# Minibinder variants against a VOC domain-containing protein

The target is a VOC domain-containing protein.

Target sequence: MSPRGAQSDASGPSSVETLDVKLEVIVVPVSDVDRAKEFYGRLGWRLDQTPPGVVQYTPHGSGCSVQFGPELTSAAPGSATAYLIVSDVEAARNALVSAGVEVGDVFHASPNGPVDGLDPERRSYFSRATFRDPDGNTWWMQEITTRLPGRIEGGVTSFGSASDLASAMRRAAAAHGEHEERTGERDENWPDWYATYMASEQTGAKPPE

Starting binder sequence: GSPTAADFTPSELAIFKRADELYERLEASNAFDRDGEPRPGATEEEQAEYARDHAEFFALMRLESAIMLAKQ

Predicted starting complex, target first:
């Protein structure tokens, strides 16, 4: 018997159901790269090193990056729409406005159409805000605090580099400091708390208190 | 300016209504646990109904956003 039954088949084709695929980069079409770089630089995302003609920003905790550049796409400038998931859309809006980004008012979906303000029950998914880059590319912010089953982020939490891991640990440490201030006690279970916090950033699950 | 309710057709408003109904149905469903595993006793039909409702709900959420943009 060949070892095929106990191991991956080195000579066999992959199935689309089991193929290892990751969405790495989305290209956003812009008409003026310097103007776009200034705008996206205000969002607080990581600016990556790239060769000339490519600008790449990566939102913290995201496995997908945003690229733009003069030869990266033939799509019309301003034609893209994308969603950012946030745990608190009011806080996210306020941070962007403080950074000089024009952000639409928060609204929520209701059975009778959209209504200004947060969902009254703070139901996950329903509260949203939007902003546009200088070319009109649209970015939605959608508040997701809990997830309905069926879009389960796998049991794997991963980091693209030691630097990404260190950055996530620093955010967890800062949040853990706030946790200890609230309880007034040193939390000796900090490793589990950090791990849960860091995993929740990637899945959108409610962070530990 | 024009009234905000007058800016939406009946079919557009039905999208908002349907999405709300689907959320409540999905939230109340016993087909899957919070980890996404089928609950004991959940039938294949119950799982399939949940999957259809789930796909429709998220599609409607995106359509709501597109409708909102078109009204600006």
């Amino acid at each position: 018997m060949s070892p095929r039954g106990a191991q991956s088949d080195a000579s066999g084709p992959s199935s689309v159901e089991t193929l290892d695929v990751k969405l790495e980069v989305i290209v956003v079409p812009v008409s003026d790269v310097d103007r776009a770089k200034e705008f996206y630089g205000r969002l607080g995302w990581r600016l990556d090193q790239t060769p000339p003609g490519v600008v790449q920003y990566t939102p913290h905790g995201s496995g997908c990056s945003v690229q733009f550049g003069p030869e990266l796409t033939s799509a019309a400038p301003g034609s893209a729409t994308a969603y950012l998931i946030v745990s608190d859309v009011e806080a996210a809006r306020n941070a962007l406005v403080s950074a000089g980004v024009e952000v639409g008012d928060v609204f929520h979906a209701s059975p009778n159409g959209p209504v200004d303000g947060l969902d009254p029950e703070r139901r996950s998914y329903f509260s949203r805000a939007t902003f546009r880059d200088p070319d009109g590319n649209t970015w939605w912010m959608q508040e997701i605090t809990t997830r309905l089953p069926g879009r389960i982020e796998g049991g794997v939490t991963s980091f693209g580099s030691a630097s990404d891991l260190a950055s996530a640990m620093r955010r967890a440490a800062a949040a853990h400091g706030e946790h200890e201030e609230r309880t007034g006690e040193r939390d000796e279970n900090w490793p589990d708390w950090y791990a849960t916090y860091m995993a929740s950033e990637q899945t959108g699950a409610k962070p530990p208190e | 300016g024009s009234p905000t309710a007058a800016d939406f057709t009946p079919s557009e408003l039905a999208i908002f209504k349907r999405a709300d109904e689907l959320y409540e149905r999905l939230e109340a469903s016993n087909a899957f646990d919070r980890d996404g595993e089928p609950r004991p006793g959940a039938t294949e039909e119950e799982q399939a109904e949940y999957a259809r409702d789930h796909a429709e709900f998220f599609a409607l959420m995106r359509l709501e956003s597109a409708i909102m943009l078109a009204k600006q």

All structures and binding effects described here are computed predictions, not laboratory measurements.

## 1. L26I and F57A

The variant with L26I and F57A is dropped, as it is predicted to bind far worse than the starting sequence, its parent. In the parent, binder Leu26 in helix 1 rests against target Leu148, while binder Phe57 in helix 2 meets target Tyr125, Phe126 and Leu148. The variant has no reliable bound structure. Removing a ring and reshaping its neighbour may disrupt this hydrophobic cluster, though the two effects cannot be separated.

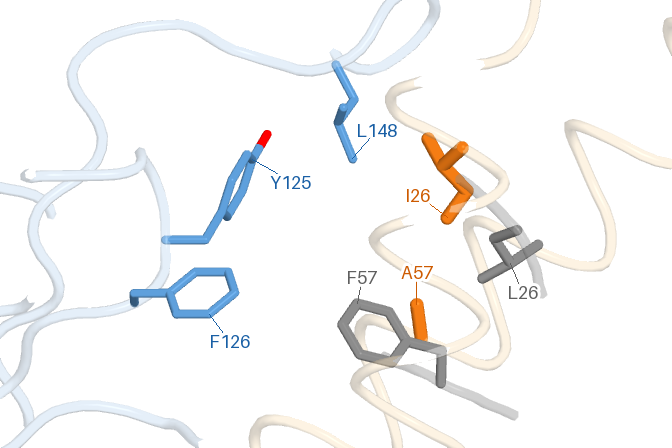
F57A and L26I beside target Tyr125, Phe126 and Leu148, with old side chains in gray, new ones in orange and target residues in blue. Each close-up shows one of several predicted models, with close polar atoms joined by dashes; the text counts only contacts that most of the models share.

## 2. L26G

Under L26G, predicted affinity falls sharply, and the parent sequence stays. Glycine removes the side chain that meets target Leu148, and the binder can no longer be placed with confidence. Lost hydrophobic contact and a more flexible helix 1 are both plausible causes.

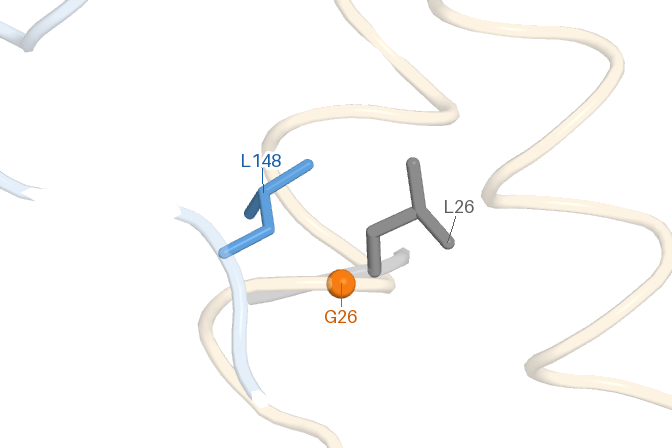
L26G next to target Leu148.

## 3. H54Y and E64P

Carrying H54Y and E64P in helix 2, this design is predicted to bind more weakly than the parent sequence and is set aside. Binder Tyr54 lies against target Leu148, Pro149 and Gly150, which histidine only grazes. Binder Pro64, however, gives up glutamate's salt bridge to target Arg128. That loss, with proline's tendency to break helices, may outweigh the added packing, but neither replacement is tested alone.

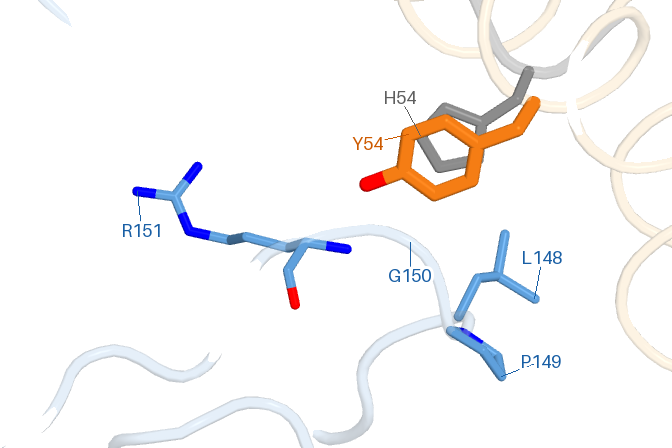
H54Y with target Leu148, Pro149, Gly150 and Arg151.

## 4. S2N

The S2N variant looks like a better binder than the parent sequence in the prediction. Ser2, in the binder's N-terminal loop, has no lasting contact with the target. Asn2 hydrogen-bonds to the backbone of target Asp105 and leans on target Phe107, suggesting that its longer amide side chain secures a loose end. S2N is carried forward.

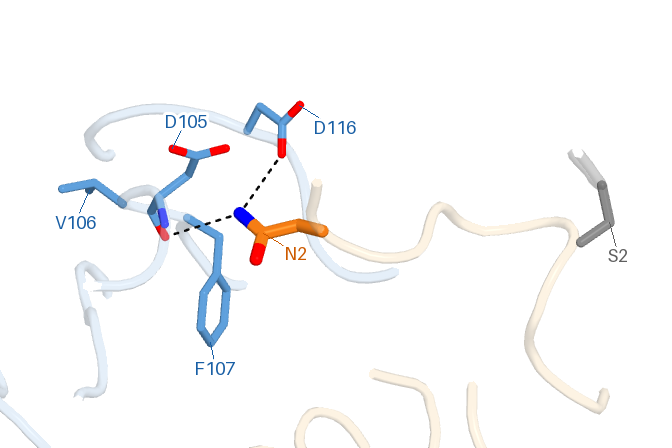
S2N, with the old binder overlaid on the new pose, near target Asp105, Val106, Phe107 and Asp116.

## 5. Y23M

Y23M is classed as strongly reducing predicted affinity and is not kept. In helix 1, binder Tyr23 contacts target Arg123, Tyr125, Phe126 and Leu148. Methionine keeps all but Arg123. Binder Glu24 also loses its salt bridge to that arginine, and binder His54 loses contact with target Gly150. The broad aromatic ring may hold Arg123 in position in a way that a flexible chain cannot.

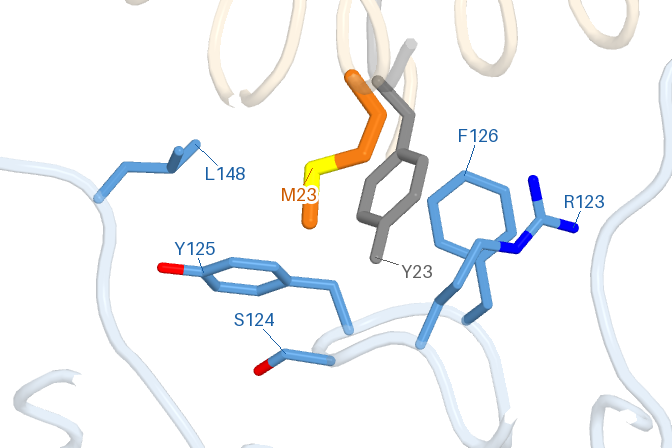
Y23M among target Arg123, Ser124, Tyr125, Phe126 and Leu148.

## 6. E64R and Q72R

The design with E64R and Q72R is discarded, with weaker binding predicted than for the parent sequence. Binder Arg64 reaches target Ala109, but puts a positive charge beside target Arg128 where there was a salt bridge. At the binder's C-terminus, Arg72 turns a faint contact with target Thr130 into a hydrogen bond, yet sits close to target Arg132. Binder Arg62 also loses target Tyr83 and Gln142. Charge repulsion at either replaced position could explain the decline.

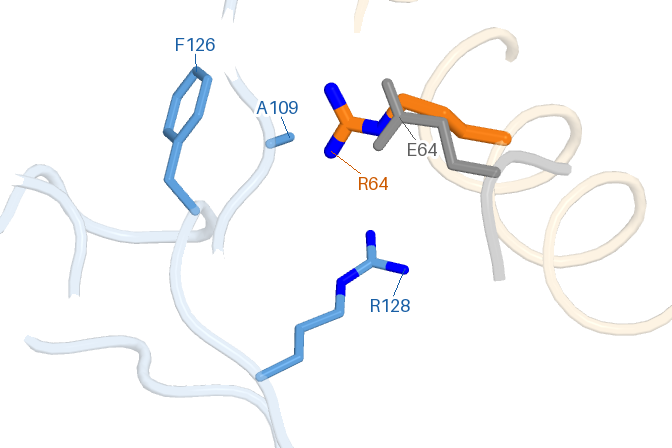
E64R beside target Ala109, Phe126 and Arg128.

## 7. R34E

Under R34E, computed affinity holds about steady, and the parent sequence is retained. Arg34, in a binder loop, only brushes target Pro149, and Glu34 makes no persistent contact. Charge reversal probably matters little at so peripheral a position.

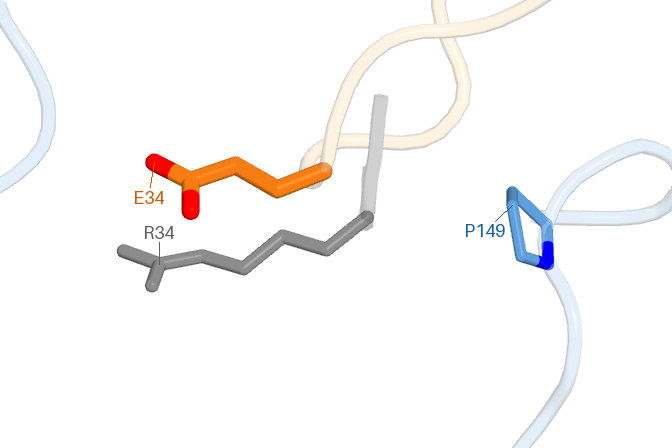
R34E and target Pro149.

## 8. F16S and Y50W

Carrying F16S and Y50W, the binder is expected to be weaker than the parent sequence, so neither replacement is kept. In helix 1, binder Phe16 covers target Ala109, Gly113 and Pro114, a surface that the small serine hardly reaches. In helix 2, binder Trp50 still lies against target Pro149 but lacks tyrosine's hydrogen bond to its backbone. Either loss could contribute.

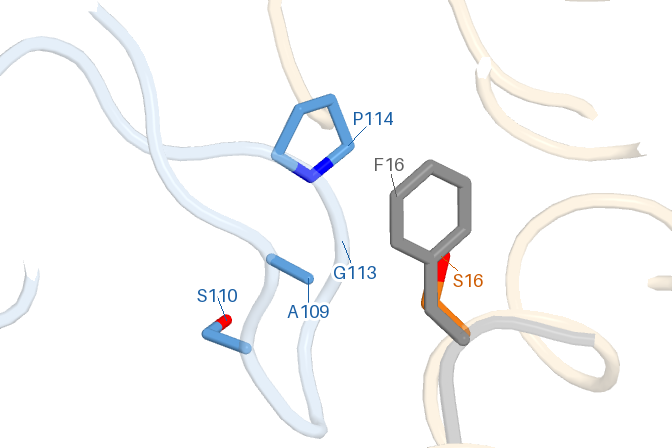
F16S with target Ala109, Ser110, Gly113 and Pro114.

## 9. L13V and D35T

As modelled, the variant with L13V and D35T looks like a far worse binder than the parent sequence, and it is dropped. Binder Leu13 in helix 1 only skims target Pro111, Asn112 and Gly113, and binder Asp35 in a loop is similarly marginal to target Ile152 and Gly154. Yet no dependable complex emerges for the variant. These light contacts do not explain so large an effect.

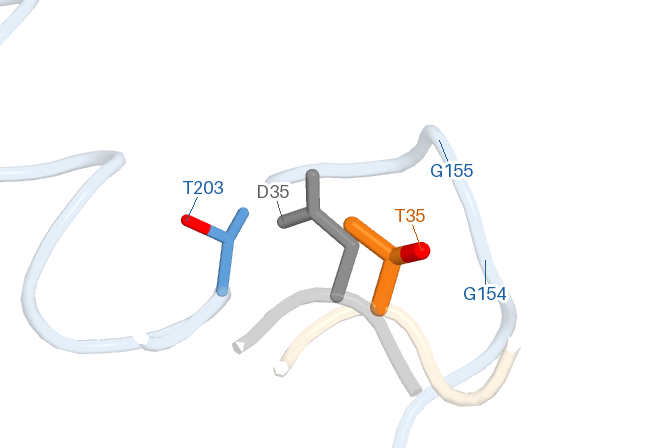
D35T near target Gly154, Gly155 and Thr203.

## 10. L13R

The prediction classes L13R as affinity-reducing, leaving the parent sequence in place. Like leucine, binder Arg13 makes only glancing contact with target Pro111 and Asn112, and it no longer brushes Gly113. The contacts again offer little explanation, though leucine may help support the binder's own fold.

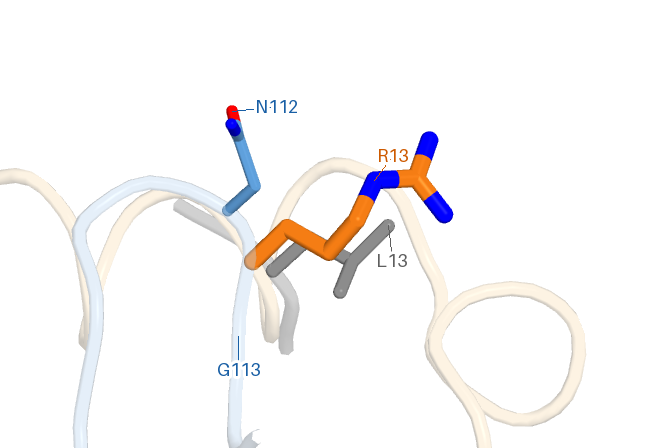
L13R beside target Asn112 and Gly113.

## 11. Y50I

The Y50I variant is rejected, with far weaker predicted binding than the parent sequence. Binder Tyr50 both presses against target Pro149 and hydrogen-bonds to its backbone, whereas the isoleucine variant has no trustworthy binding geometry. Aromatic rings pair well with proline. Tryptophan at this position, in design 8, accompanies a smaller decline, which suggests that the ring itself matters.

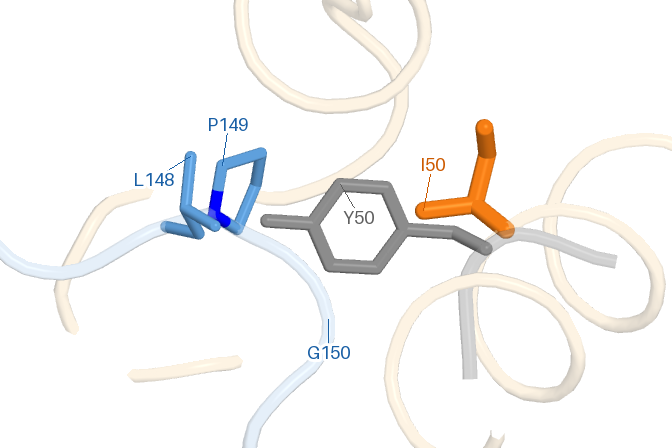
Y50I with target Leu148, Pro149 and Gly150.

## 12. S65D

Under S65D, predicted affinity goes up. In helix 2, binder Ser65 hydrogen-bonds to target Tyr83 and Arg128 and touches target Trp140. Aspartate keeps the Tyr83 bond and the Trp140 contact, adds packing against Tyr83, and forms a salt bridge with Arg128. A short acidic side chain seems well matched to this mix of hydroxyl group and positive charge. S65D joins S2N in the parent sequence.

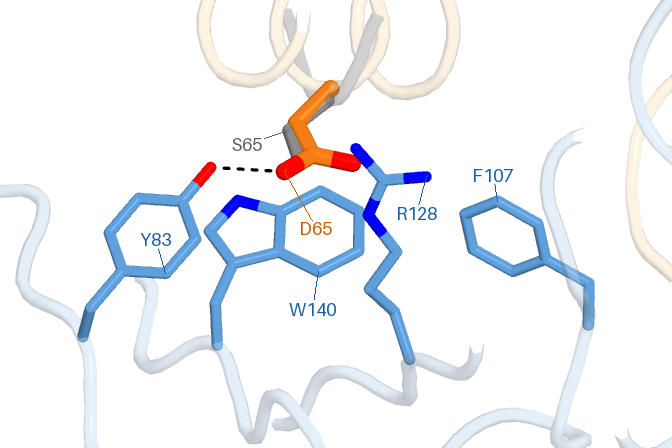
S65D among target Tyr83, Phe107, Arg128 and Trp140.

## 13. N2Q and D20Q

Carrying N2Q and D20Q, the design is computed to be a weaker binder than the parent sequence and is not kept. Binder Gln2 still meets target Phe107 and adds Pro114, but hydrogen-bonds to target Asp116 instead of the Asp105 backbone. In helix 1, binder Gln20 keeps target Pro111 and gains Phe126, while losing aspartate's salt bridge to target Arg123. The bridge from binder Glu24 disappears too. Losing this charge pairing is a plausible cause, although D20Q is not isolated.

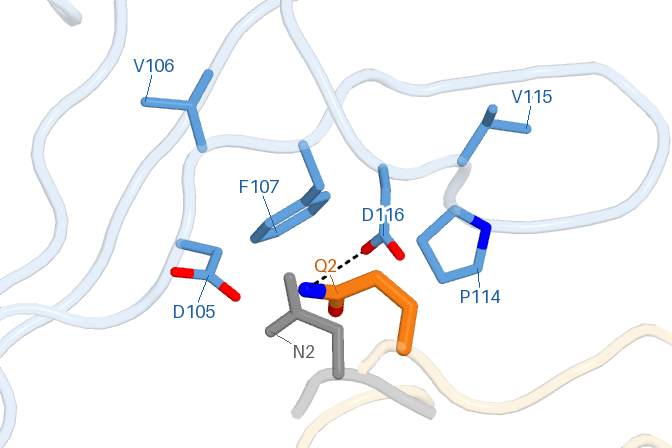
N2Q near target Asp105, Phe107, Pro114 and Asp116.

## 14. E27F and D65L

The variant with E27F and D65L looks far worse than the parent sequence in predicted binding, and is set aside. Binder position 27, in helix 1, scarcely reaches target Leu148 with either side chain. Binder Leu65 fits against target Thr81, Tyr83 and Trp140 but forfeits the hydrogen bond to Tyr83 and the salt bridge to target Arg128. Binder Arg62 also loses target Tyr83 and Gln142. Hydrophobic contact appears to be a poor substitute for this polar network, though E27F may share the blame.

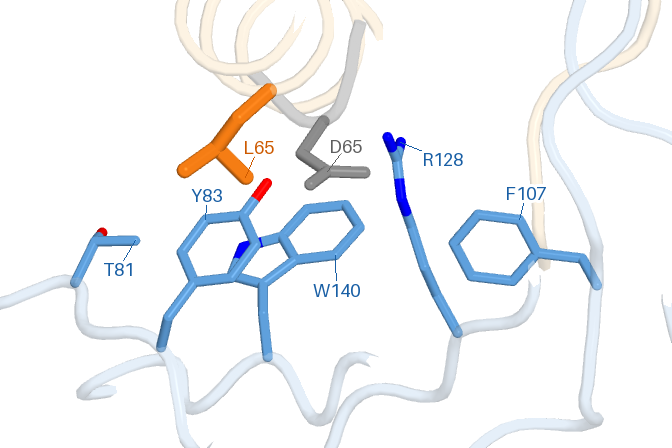
D65L with target Thr81, Tyr83, Phe107, Arg128 and Trp140.

## 15. F8M and L63K

Together, F8M and L63K are classed as enhancing predicted affinity, and both are carried forward. In the binder's N-terminal loop, Met8 rests on target Pro114 just as phenylalanine does. Binder position 63, in helix 2, has no stable target contact before or after, and binder Phe58 loses its contact with target Leu148. The contacts do not account for the gain, and neither replacement can be credited alone.

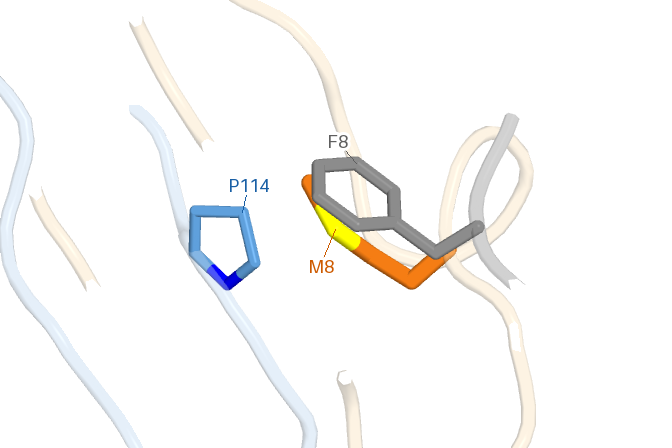
F8M next to target Pro114.

## The resulting binder

Design 15 ranks best overall. It carries S2N, F8M, L63K and S65D, has a confidently modelled interface, and is predicted to bind far better than the starting sequence.

Final binder sequence: GNPTAADMTPSELAIFKRADELYERLEASNAFDRDGEPRPGATEEEQAEYARDHAEFFALMRKEDAIMLAKQ

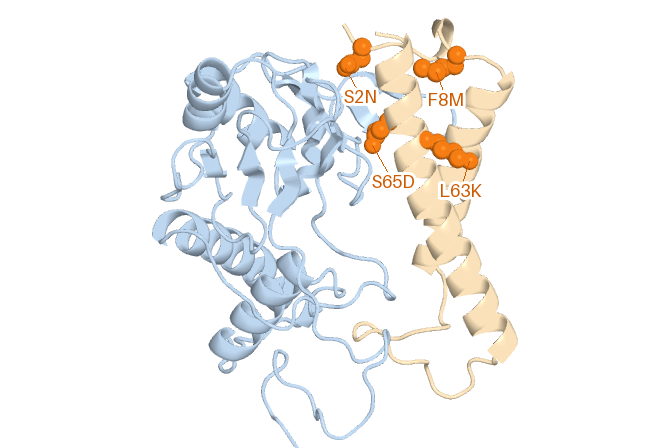
The whole final complex, with the target in pale blue, the binder in pale orange and side chains that differ from the start as orange spheres.

## What this target wants from a binder

The predictions favor large hydrophobic side chains against target Tyr125, Phe126 and Leu148, supplied here by binder Tyr23, Leu26 and Phe57. They also favor tyrosine at binder position 50, offering target Pro149 both a ring and a hydrogen bond. A bulky Phe16 over target Ala109, Gly113 and Pro114 appears useful, though its evidence, like that for Phe57, comes from a paired replacement.

Around this core, the favored designs place acids opposite arginines: binder Asp20 and Glu24 face target Arg123, while binder Glu64 and Asp65 face target Arg128. Asp65 has the most direct support and also hydrogen-bonds to target Tyr83. At the edge, binder Asn2 adds a bond to the backbone of target Asp105. Binder Met8 and Lys63 are favored as a pair.

The predictions argue against shrinking the core side chains, giving up the rings at binder positions 23 and 50, or replacing Leu13 despite its light contact. Designs that put glycine or proline into the interface helices, or swap the arginine-facing acids for neutral or positive residues, are also predicted to bind worse, even when they gain other contacts.